Scientist: The target is a bacterial heavy metal-binding domain-containing protein, or possibly one domain of it, and the binder is a nanobody.

Target sequence: MVFFGGKKRPGDEVDEQRYEAARNAYFNGRVKIVTTERVEGREIKWVFGLVASRSFSADTAFYGLVNSALEAGADAIVGYRESVAFHPEGERHFTCYGTAVFLEPQKKTGRTV

Starting nanobody: QVQLVESGGGLVRPGGSLRLSCAASGSSISTYVLGWYRQAPGKQRELVARISVSGNTNYADSVKGRFTISRDNAKNAVYLQMNSLKPEDTAVYYCNALGANGLGEEYWGQGTQVTVSS

Here is the predicted structure of the unmutated complex.
Amino acid sequence: MVFFGGKKRPGDEVDEQRYEAARNAYFNGRVKIVTTERVEGREIKWVFGLVASRSFSADTAFYGLVNSALEAGADAIVGYRESVAFHPEGERHFTCYGTAVFLEPQKKTGRTV
Amino acid sequence: QVQLVESGGGLVRPGGSLRLSCAASGSSISTYVLGWYRQAPGKQRELVARISVSGNTNYADSVKGRFTISRDNAKNAVYLQMNSLKPEDTAVYYCNALGANGLGEEYWGQGTQVTVSS
């Protein structure tokens, strides 16, 4: 639900499992988010295209964007941007967006196996 | 845990067609990003085609217009239709599944040989 002046609105509901998966992916580095066109030290192998997420909650928009990257199979979002629009009642609409990319695969190490 | 088994490889003449299948078991593939990779002898494995959870597809430039990836979540399978095959398509083809749940779970099949030769 999305808030209008403290009231919930349909369409801004949070799936807790999807939210937590996105948070984990971001903090463990599975999905990197950068404002630059490149992830330093990693070659872009494939560009999947634009992804975006919109919410009245900044965190929900951000982690919704991470979910979109995960569902595309992306390792990173480059060119990350955020847009804020104001509702007449003072609430903010956040749009997080960027380009979902696939980086050069990191090979699994065989040293212990 | 997901197990992947490829089939449909073989020997085909240049210009011919093959359809690769990848059967998944252990878990539903509906929440996985699926892909086909290939590896020719002495070369690095390369991504050939990928299909997202929502069904969006991407292809390597070398196969674009000739290969088509598809998924059938109800049959728990992913396919690669390969048309207009060329000798340079000769490789072992691998099915790949990448979890979209944030844990980065990744599974590989054992591969199926495709040989394009006169």
């Amino acid at each position: 639900m999305v808030f209008f002046g403290g009231k919930k609105r349909p369409g801004d509901e949070v799936d807790e499992q999807r939210y937590e998966a996105a948070r984990n992916a971001y903090f463990n580095g599975r999905v990197k988010i950068v404002t630059t066109e490149r992830v330093e030290g990693r070659e872009i192998k494939w560009v999947f295209g634009l992804v975006a997420s919109r919410s009245f909650s900044a965190d929900t928009a951000f982690y919704g964007l991470v979910n979109s990257a995960l569902e595309a199979g992306a390792d990173a979002i480059v060119g990350y941007r955020e847009s804020v629009a104001f509702h007449p009642e003072g609430e903010r609409h956040f749009t997080c967006y960027g380009t979902a990319v696939f980086l050069e695969p990191q090979k699994k190490t065989g040293r212990t196996v | 845990q997901v197990q992947l088994v490829e089939s449909g490889g073989g020997l085909v003449r240049p210009g011919g067609s093959l359809r690769l299948s990848c059967a998944a078991s252990g878990s539903s593939i509906s929440t996985y990003v699926l892909g086909w990779y290939r590896q020719a002898p002495g070369k690095q494995r390369e991504l050939v085609a990928r299909i997202s959870v929502s069904g969006n597809t991407n292809y390597a430039d070398s196969v674009k217009g000739r290969f088509t990836i598809s998924r059938d979540n109800a049959k728990n399978a992913v396919y690669l239709q390969m048309n207009s095959l060329k000798p340079e398509d000769t490789a072992v083809y691998y099915c790949n599944a990448l979890g979209a749940n944030g844990l980065g779970e990744e599974y590989w099949g054992q591969g199926t040989q495709v040989t394009v030769s006169s």

With each chain numbered sequentially, where is the site?

Colleague: It spans a helix end and neighbouring strands. On the helix side, the nanobody's Val33, Val53 and Ala100 cover the target's Leu70 to Gly73. On the strands, its Leu47, Arg50 and Asn58 meet the target's aromatic Trp46, Phe48 and Phe102. All structures and outcomes here come from computational prediction, with nothing measured.

Scientist: The first round changes the nanobody's CDR3 with A100T, N101T and L103K. Ala100 rests on the target's Leu70 and Glu71, while Asn101 grazes its Ala21 and Leu103 its Arg30. What happens?

Colleague: The modelled interaction gets stronger, and all three carry forward. Thr100 keeps the same partners, Thr101 makes a backbone hydrogen bond to the target's Asn24, and Lys103 brushes that residue. The bond may help, but no change is isolated.

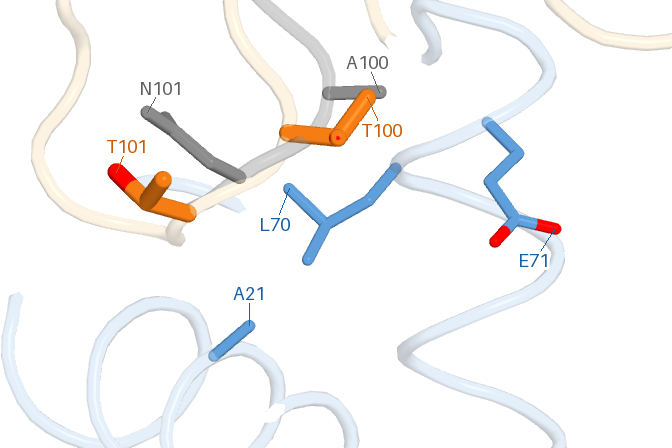
A100T and N101T near Ala21, Leu70 and Glu71, with old side chains gray, new ones orange and target residues blue. Each close-up shows one of several predicted models, with close polar atoms joined by dashes; some don't hold up in repeat predictions, and the text doesn't count them.

Scientist: Next come R50I, S52E and Y59T in CDR2. Arg50 contacts the target's Phe48 and hydrogen-bonds to its Ala72 backbone. Ser52 skims target Glu71 and Ala72, and Tyr59 skims Trp46.

Colleague: This falls far behind in the prediction, with no reliable placement. Isoleucine cannot supply arginine's side-chain hydrogen bond, and Glu52 may repel the target's Glu71.

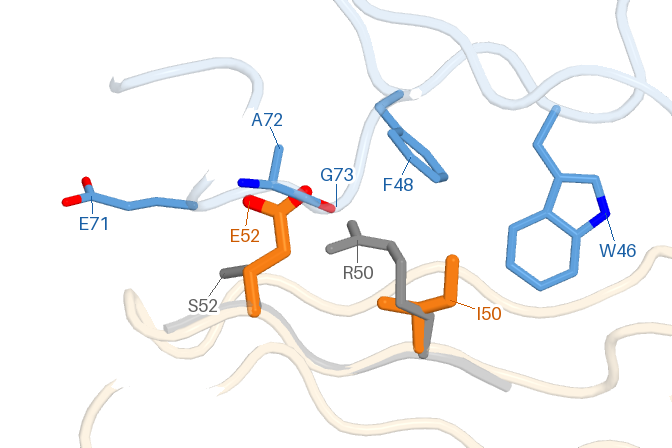
R50I and S52E overlaid on the earlier pose, near target Phe48, Glu71 and Ala72.

Scientist: What about V33N, N58Y and G102I? Val33, in CDR1, covers the target's Glu71 to Gly73, and Asn58 its Trp46 and Phe48. Gly102 lightly touches target residues including Ala21 and Asn24.

Colleague: It is far inferior by the score, and the pose is uncertain. Lost nonpolar packing at 33 or crowding at 58 or 102 could be responsible.

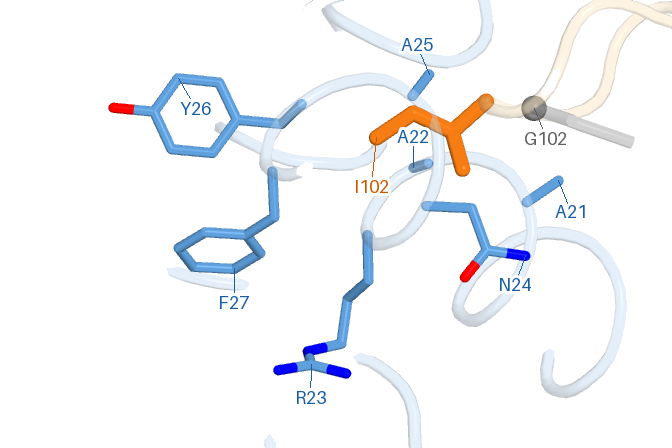
G102I on the earlier pose, beside target Ala21 through Phe27.

Scientist: And N56I in CDR2 with E105Y in CDR3, where neither original residue holds a steady contact?

Colleague: The pair comes out ahead in the prediction and joins the running best. Neither new residue holds one either, but the pose shifts. Arg50 gains the target's Trp46, Ser52 its Ala72 and Thr101 its Gln17, while Val33 loses Ala72. The benefit seems indirect.

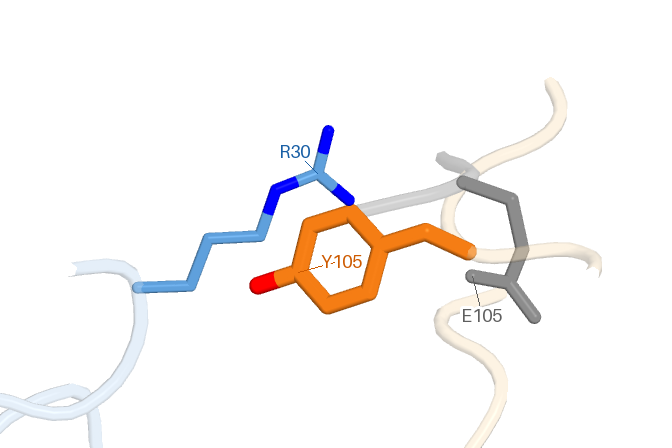
E105Y with the target's Arg30.

Scientist: Then T31S in CDR1, with T57A and Y59D in CDR2? Only Tyr59 reaches the target, just brushing Trp46.

Colleague: The prediction is about level, so the running best stays. Asp59 still brushes Trp46. Arg50 trades the target's Phe48 for Phe102, and its backbone partner Ala72 for Gly73, perhaps an even exchange.

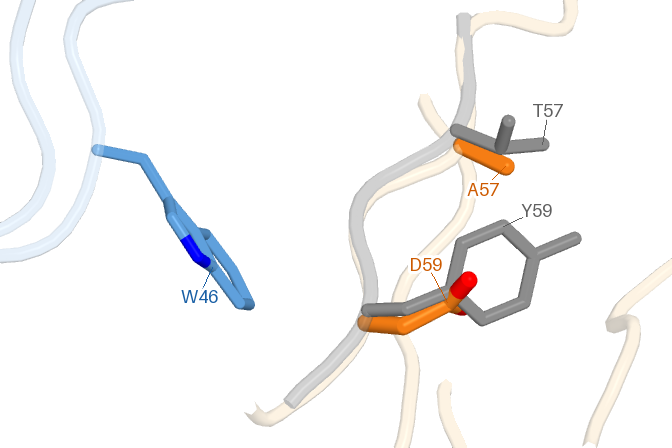
Y59D and T57A near the target's Trp46.

Scientist: How do R50Y, G102L and Y105W fare? Arg50 lies against the target's Trp46 and Phe48 and bonds to Ala72. Gly102 now shares a backbone hydrogen bond with target Gln17, and Tyr105 has no regular partner.

Colleague: The modelled interaction gets much weaker, without a dependable pose. Tyrosine may not reproduce arginine's flexible reach, and leucine may obstruct the backbone's close approach.

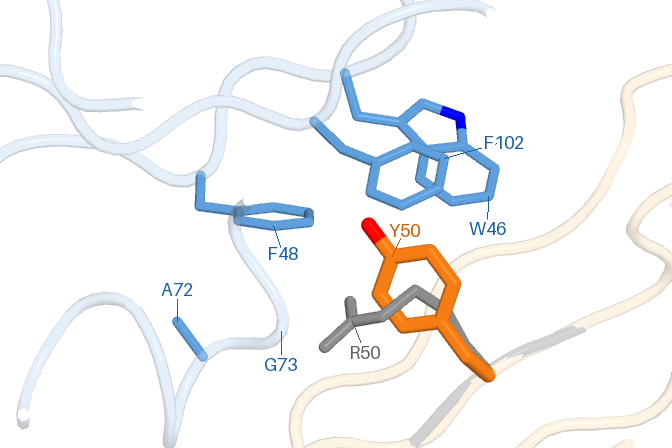
R50Y on the earlier pose, among target Trp46, Phe48, Ala72 and Phe102.

Scientist: What of T31S with G55D in CDR2? Neither position touches the target consistently.

Colleague: That is expected to reduce affinity. Both still lack steady contacts, and Arg50 gains a bond to the target's Gly73 backbone, so contacts don't explain the loss. T31S also appeared in the level round, which casts suspicion on G55D without proving it.

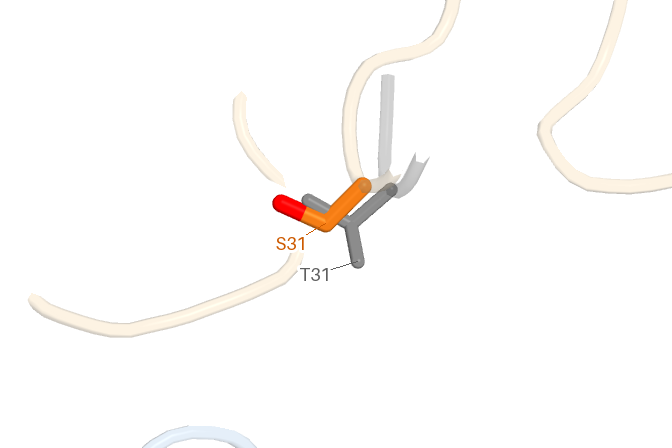
T31S, with no target residue near enough to draw.

Scientist: Now S52Y, N58Q and Y105R. Ser52 sits against the target's Ala72 and Asn58 against its Trp46, while Tyr105 has no lasting contact.

Colleague: They come out far behind in the prediction, which cannot settle on a pose. Longer side chains at 52 and 58 may not fit.

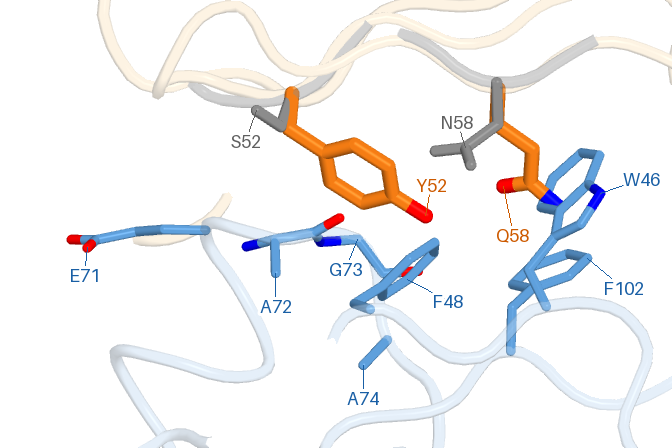
S52Y and N58Q on the earlier pose, near target Trp46, Phe48 and Ala72.

Scientist: And V33A, S52D and T101N? Val33 touches the target's Glu71 and Gly73, Ser52 its Ala72, and Thr101 its Gln17.

Colleague: The variant is far inferior by the score, with no convincing pose. Alanine could leave a gap, and aspartate brings negative charge near the target's Glu71.

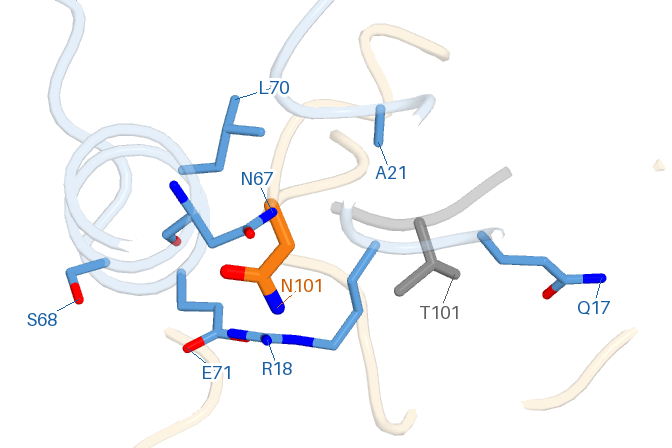
T101N on the earlier pose, near target Gln17, Ala21 and Leu70.

Scientist: Suppose R50I comes with V53L. Arg50 links the target's aromatics and Ala72. Val53, in CDR2, nestles against target Glu71, and their backbones hydrogen-bond.

Colleague: Expected affinity drops sharply, and the placement is unreliable. Isoleucine gives up arginine's reach, while leucine's different branching might disturb the backbone pairing.

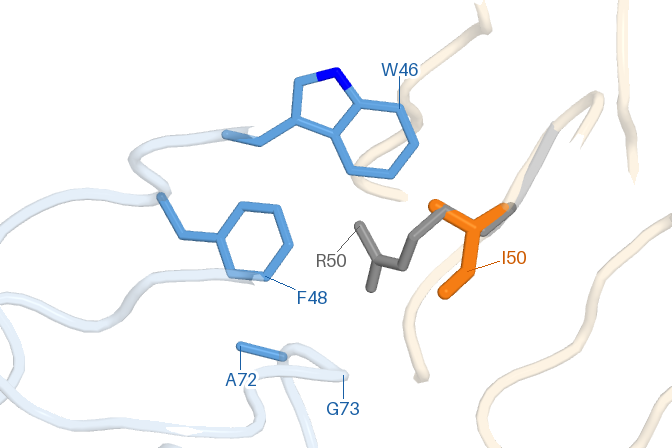
R50I on the earlier pose, beside target Trp46, Phe48, Ala72 and Gly73.

Scientist: What about G102S and Y105D? Gly102 has its backbone bond to the target's Gln17, and Tyr105 no stable partner.

Colleague: The modelled interaction gets far weaker. In a shifted pose, Ser102 meets the target's Ala21, Asn24 and Ala25 and makes a backbone hydrogen bond to Asn28. However, both 101 and 102 lose Gln17, and Arg50 switches its bond from Ala72 to Gly73. Even a small side chain may displace the loop, though Asp105 could contribute.

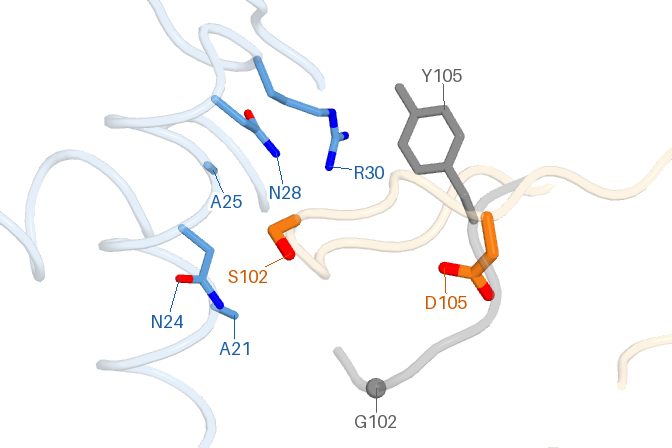
G102S and Y105D near target Ala21, Asn24, Asn28 and Arg30, with the old binder laid onto the new pose.

Scientist: And N58S, G102Q and Y105D, where Asn58 contacts the target's Trp46, Gly102 its Gln17, and Tyr105 nothing steadily?

Colleague: Far inferior by the score, with no trustworthy pose. That fits a need for glycine at 102, although serine at 58 may also cover Trp46 poorly.

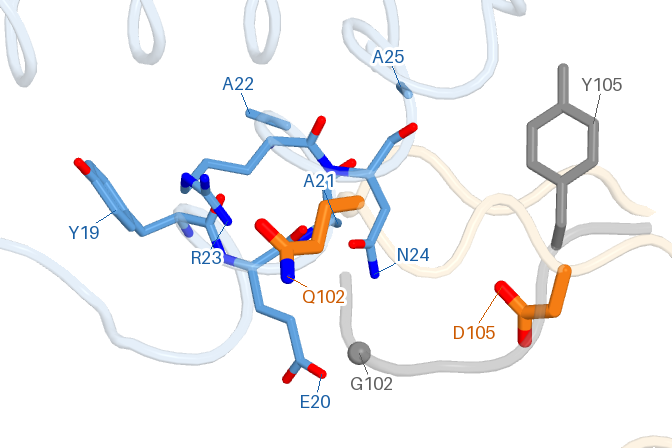
G102Q and Y105D on the earlier pose, by target Tyr19 through Ala25.

Scientist: Next are V33L and S52R, at residues lying on the target's Glu71 to Gly73.

Colleague: They are expected to reduce affinity greatly, and no clear pose emerges. Arginine could in principle pair with Glu71, but both replacements are larger and space here may be tight.

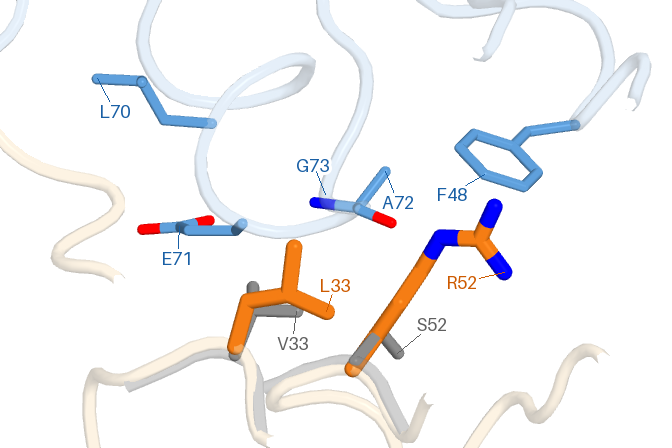
V33L and S52R on the earlier pose, near target Phe48 and Leu70 through Gly73.

Scientist: How about N58T, T101N and Y105Q? Asn58 leans on the target's Trp46 and Thr101 on its Gln17, while Tyr105 lacks a steady contact.

Colleague: This lands far behind in the prediction, its pose unresolved. Asparagine's flat amide may suit the tryptophan ring better than threonine does, but the other changes also undo parts of earlier gains.

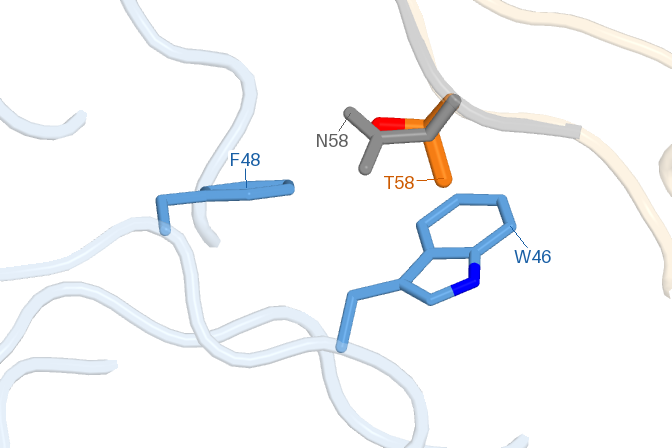
N58T on the earlier pose, next to target Trp46 and Phe48.

Scientist: What do S52T and V53L do? Ser52 adjoins the target's Ala72, and Val53 pairs backbones with its Glu71.

Colleague: The modelled interaction gets much weaker, and the pose becomes doubtful. Each adds just one carbon, suggesting a close fit for at least one position.

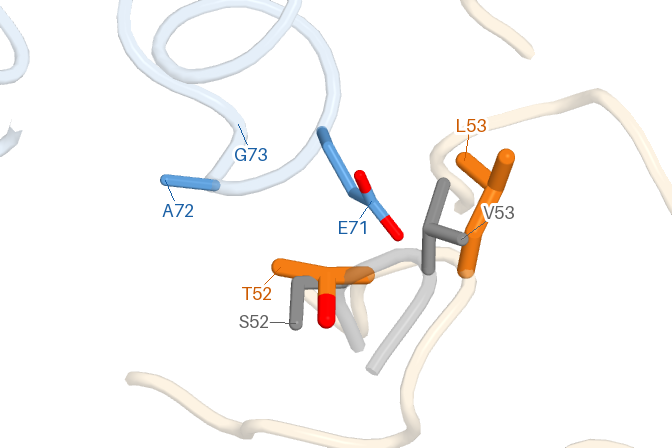
S52T and V53L beside target Glu71, Ala72 and Gly73.

Scientist: Now T57A and Y59D, with G99S in CDR3. Tyr59 grazes the target's Trp46, and the others have no steady contact.

Colleague: This is superior by the score and becomes the running best. Contacts at those positions are unchanged, but Lys103 gains a backbone hydrogen bond to the target's Asn24. The CDR2 pair was level alongside T31S, so Ser99 may be steadying CDR3, though it never appears alone.

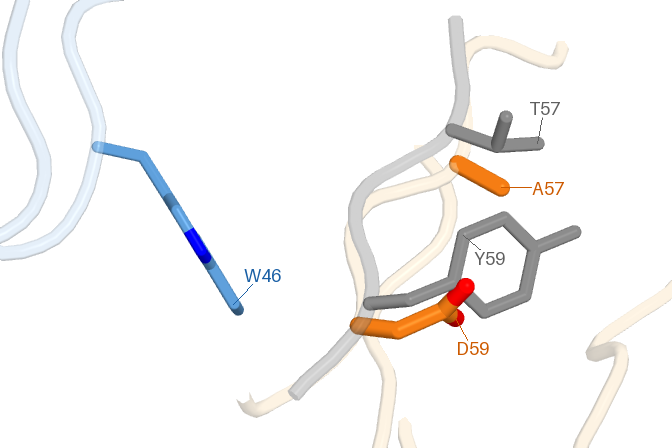
Y59D and T57A beside the target's Trp46.

Scientist: And V33T with K103R? Val33 touches the target's Glu71 and Gly73, and Lys103 has that bond to Asn24.

Colleague: It comes out behind in the prediction. Arg103 keeps the bond and adds a salt bridge to the target's Glu20, but Thr33 retains only Gly73. Losing valine's nonpolar packing may outweigh the new charge pair.

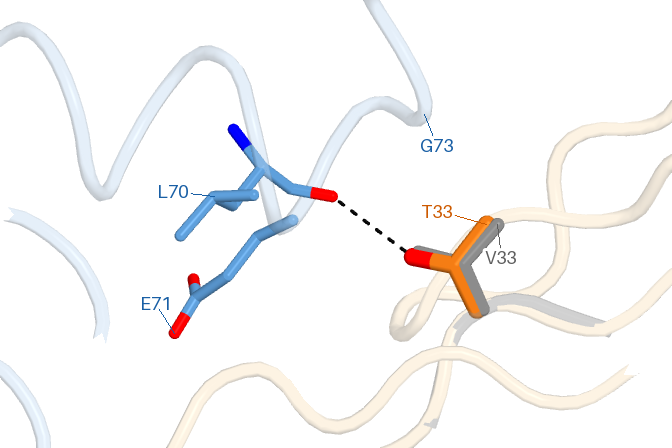
V33T near target Leu70, Glu71 and Gly73.

Scientist: Then V33I, R50V and V53L? Val33 and Val53 both contact the target's Glu71, and Arg50 now lies on its Trp46 and Gly73.

Colleague: Affinity is expected to fall steeply, with no credible pose. Valine at 50 is probably too short to span that gap, and the larger residues may crowd the helix end.

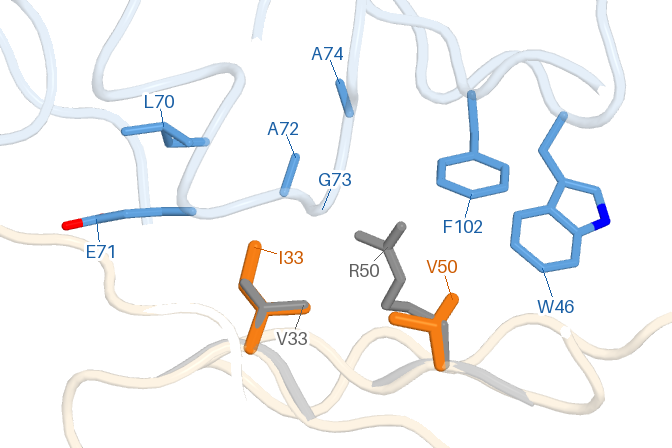
R50V and V33I on the earlier pose, near target Trp46, Glu71 and Gly73.

Scientist: Which design is best overall?

Colleague: The one combining N56I, T57A, Y59D, G99S, A100T, N101T, L103K and E105Y. It is far ahead of the start in the prediction, with a confidently modelled interface.

Final nanobody: QVQLVESGGGLVRPGGSLRLSCAASGSSISTYVLGWYRQAPGKQRELVARISVSGIANDADSVKGRFTISRDNAKNAVYLQMNSLKPEDTAVYYCNALSTTGKGYEYWGQGTQVTVSS

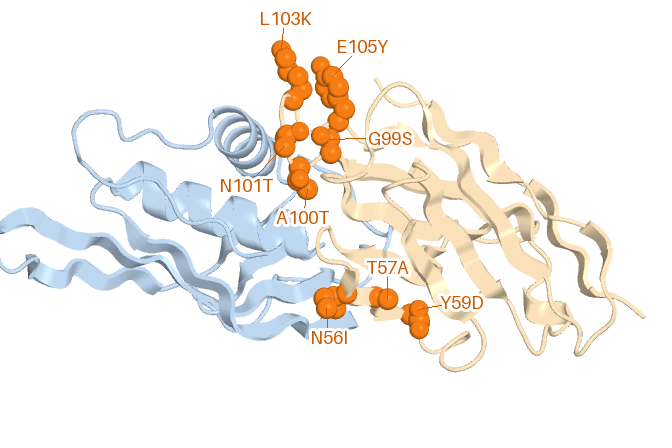
The final complex, with the target pale blue, the binder pale orange and changed side chains as orange spheres.

Scientist: So what does this target want from a binder?

Colleague: The predictions favor a close fit around the target's Leu70 to Gly73, using compact nonpolar valines at 33 and 53, small Ser52 and Thr100, and a backbone bond from Val53 to Glu71. Its aromatic patch suits the binder's hydrophobic Leu47, long Arg50 and amide-bearing Asn58.

In CDR3, they favor Thr101 against the target's Gln17, and glycine at 102, whose backbone bonds to Gln17 and Ala21. Lys103 makes a backbone bond to target Asn24, while the binder's Leu98 packs against target Arg30 and its acidic Glu106 forms a salt bridge with it.

They argue against replacing the binder's Arg50 or Gly102, enlarging or charging Ser52, and reshaping Val33, Val53 or Asn58. Those changes always came with others, so each individual verdict remains an inference.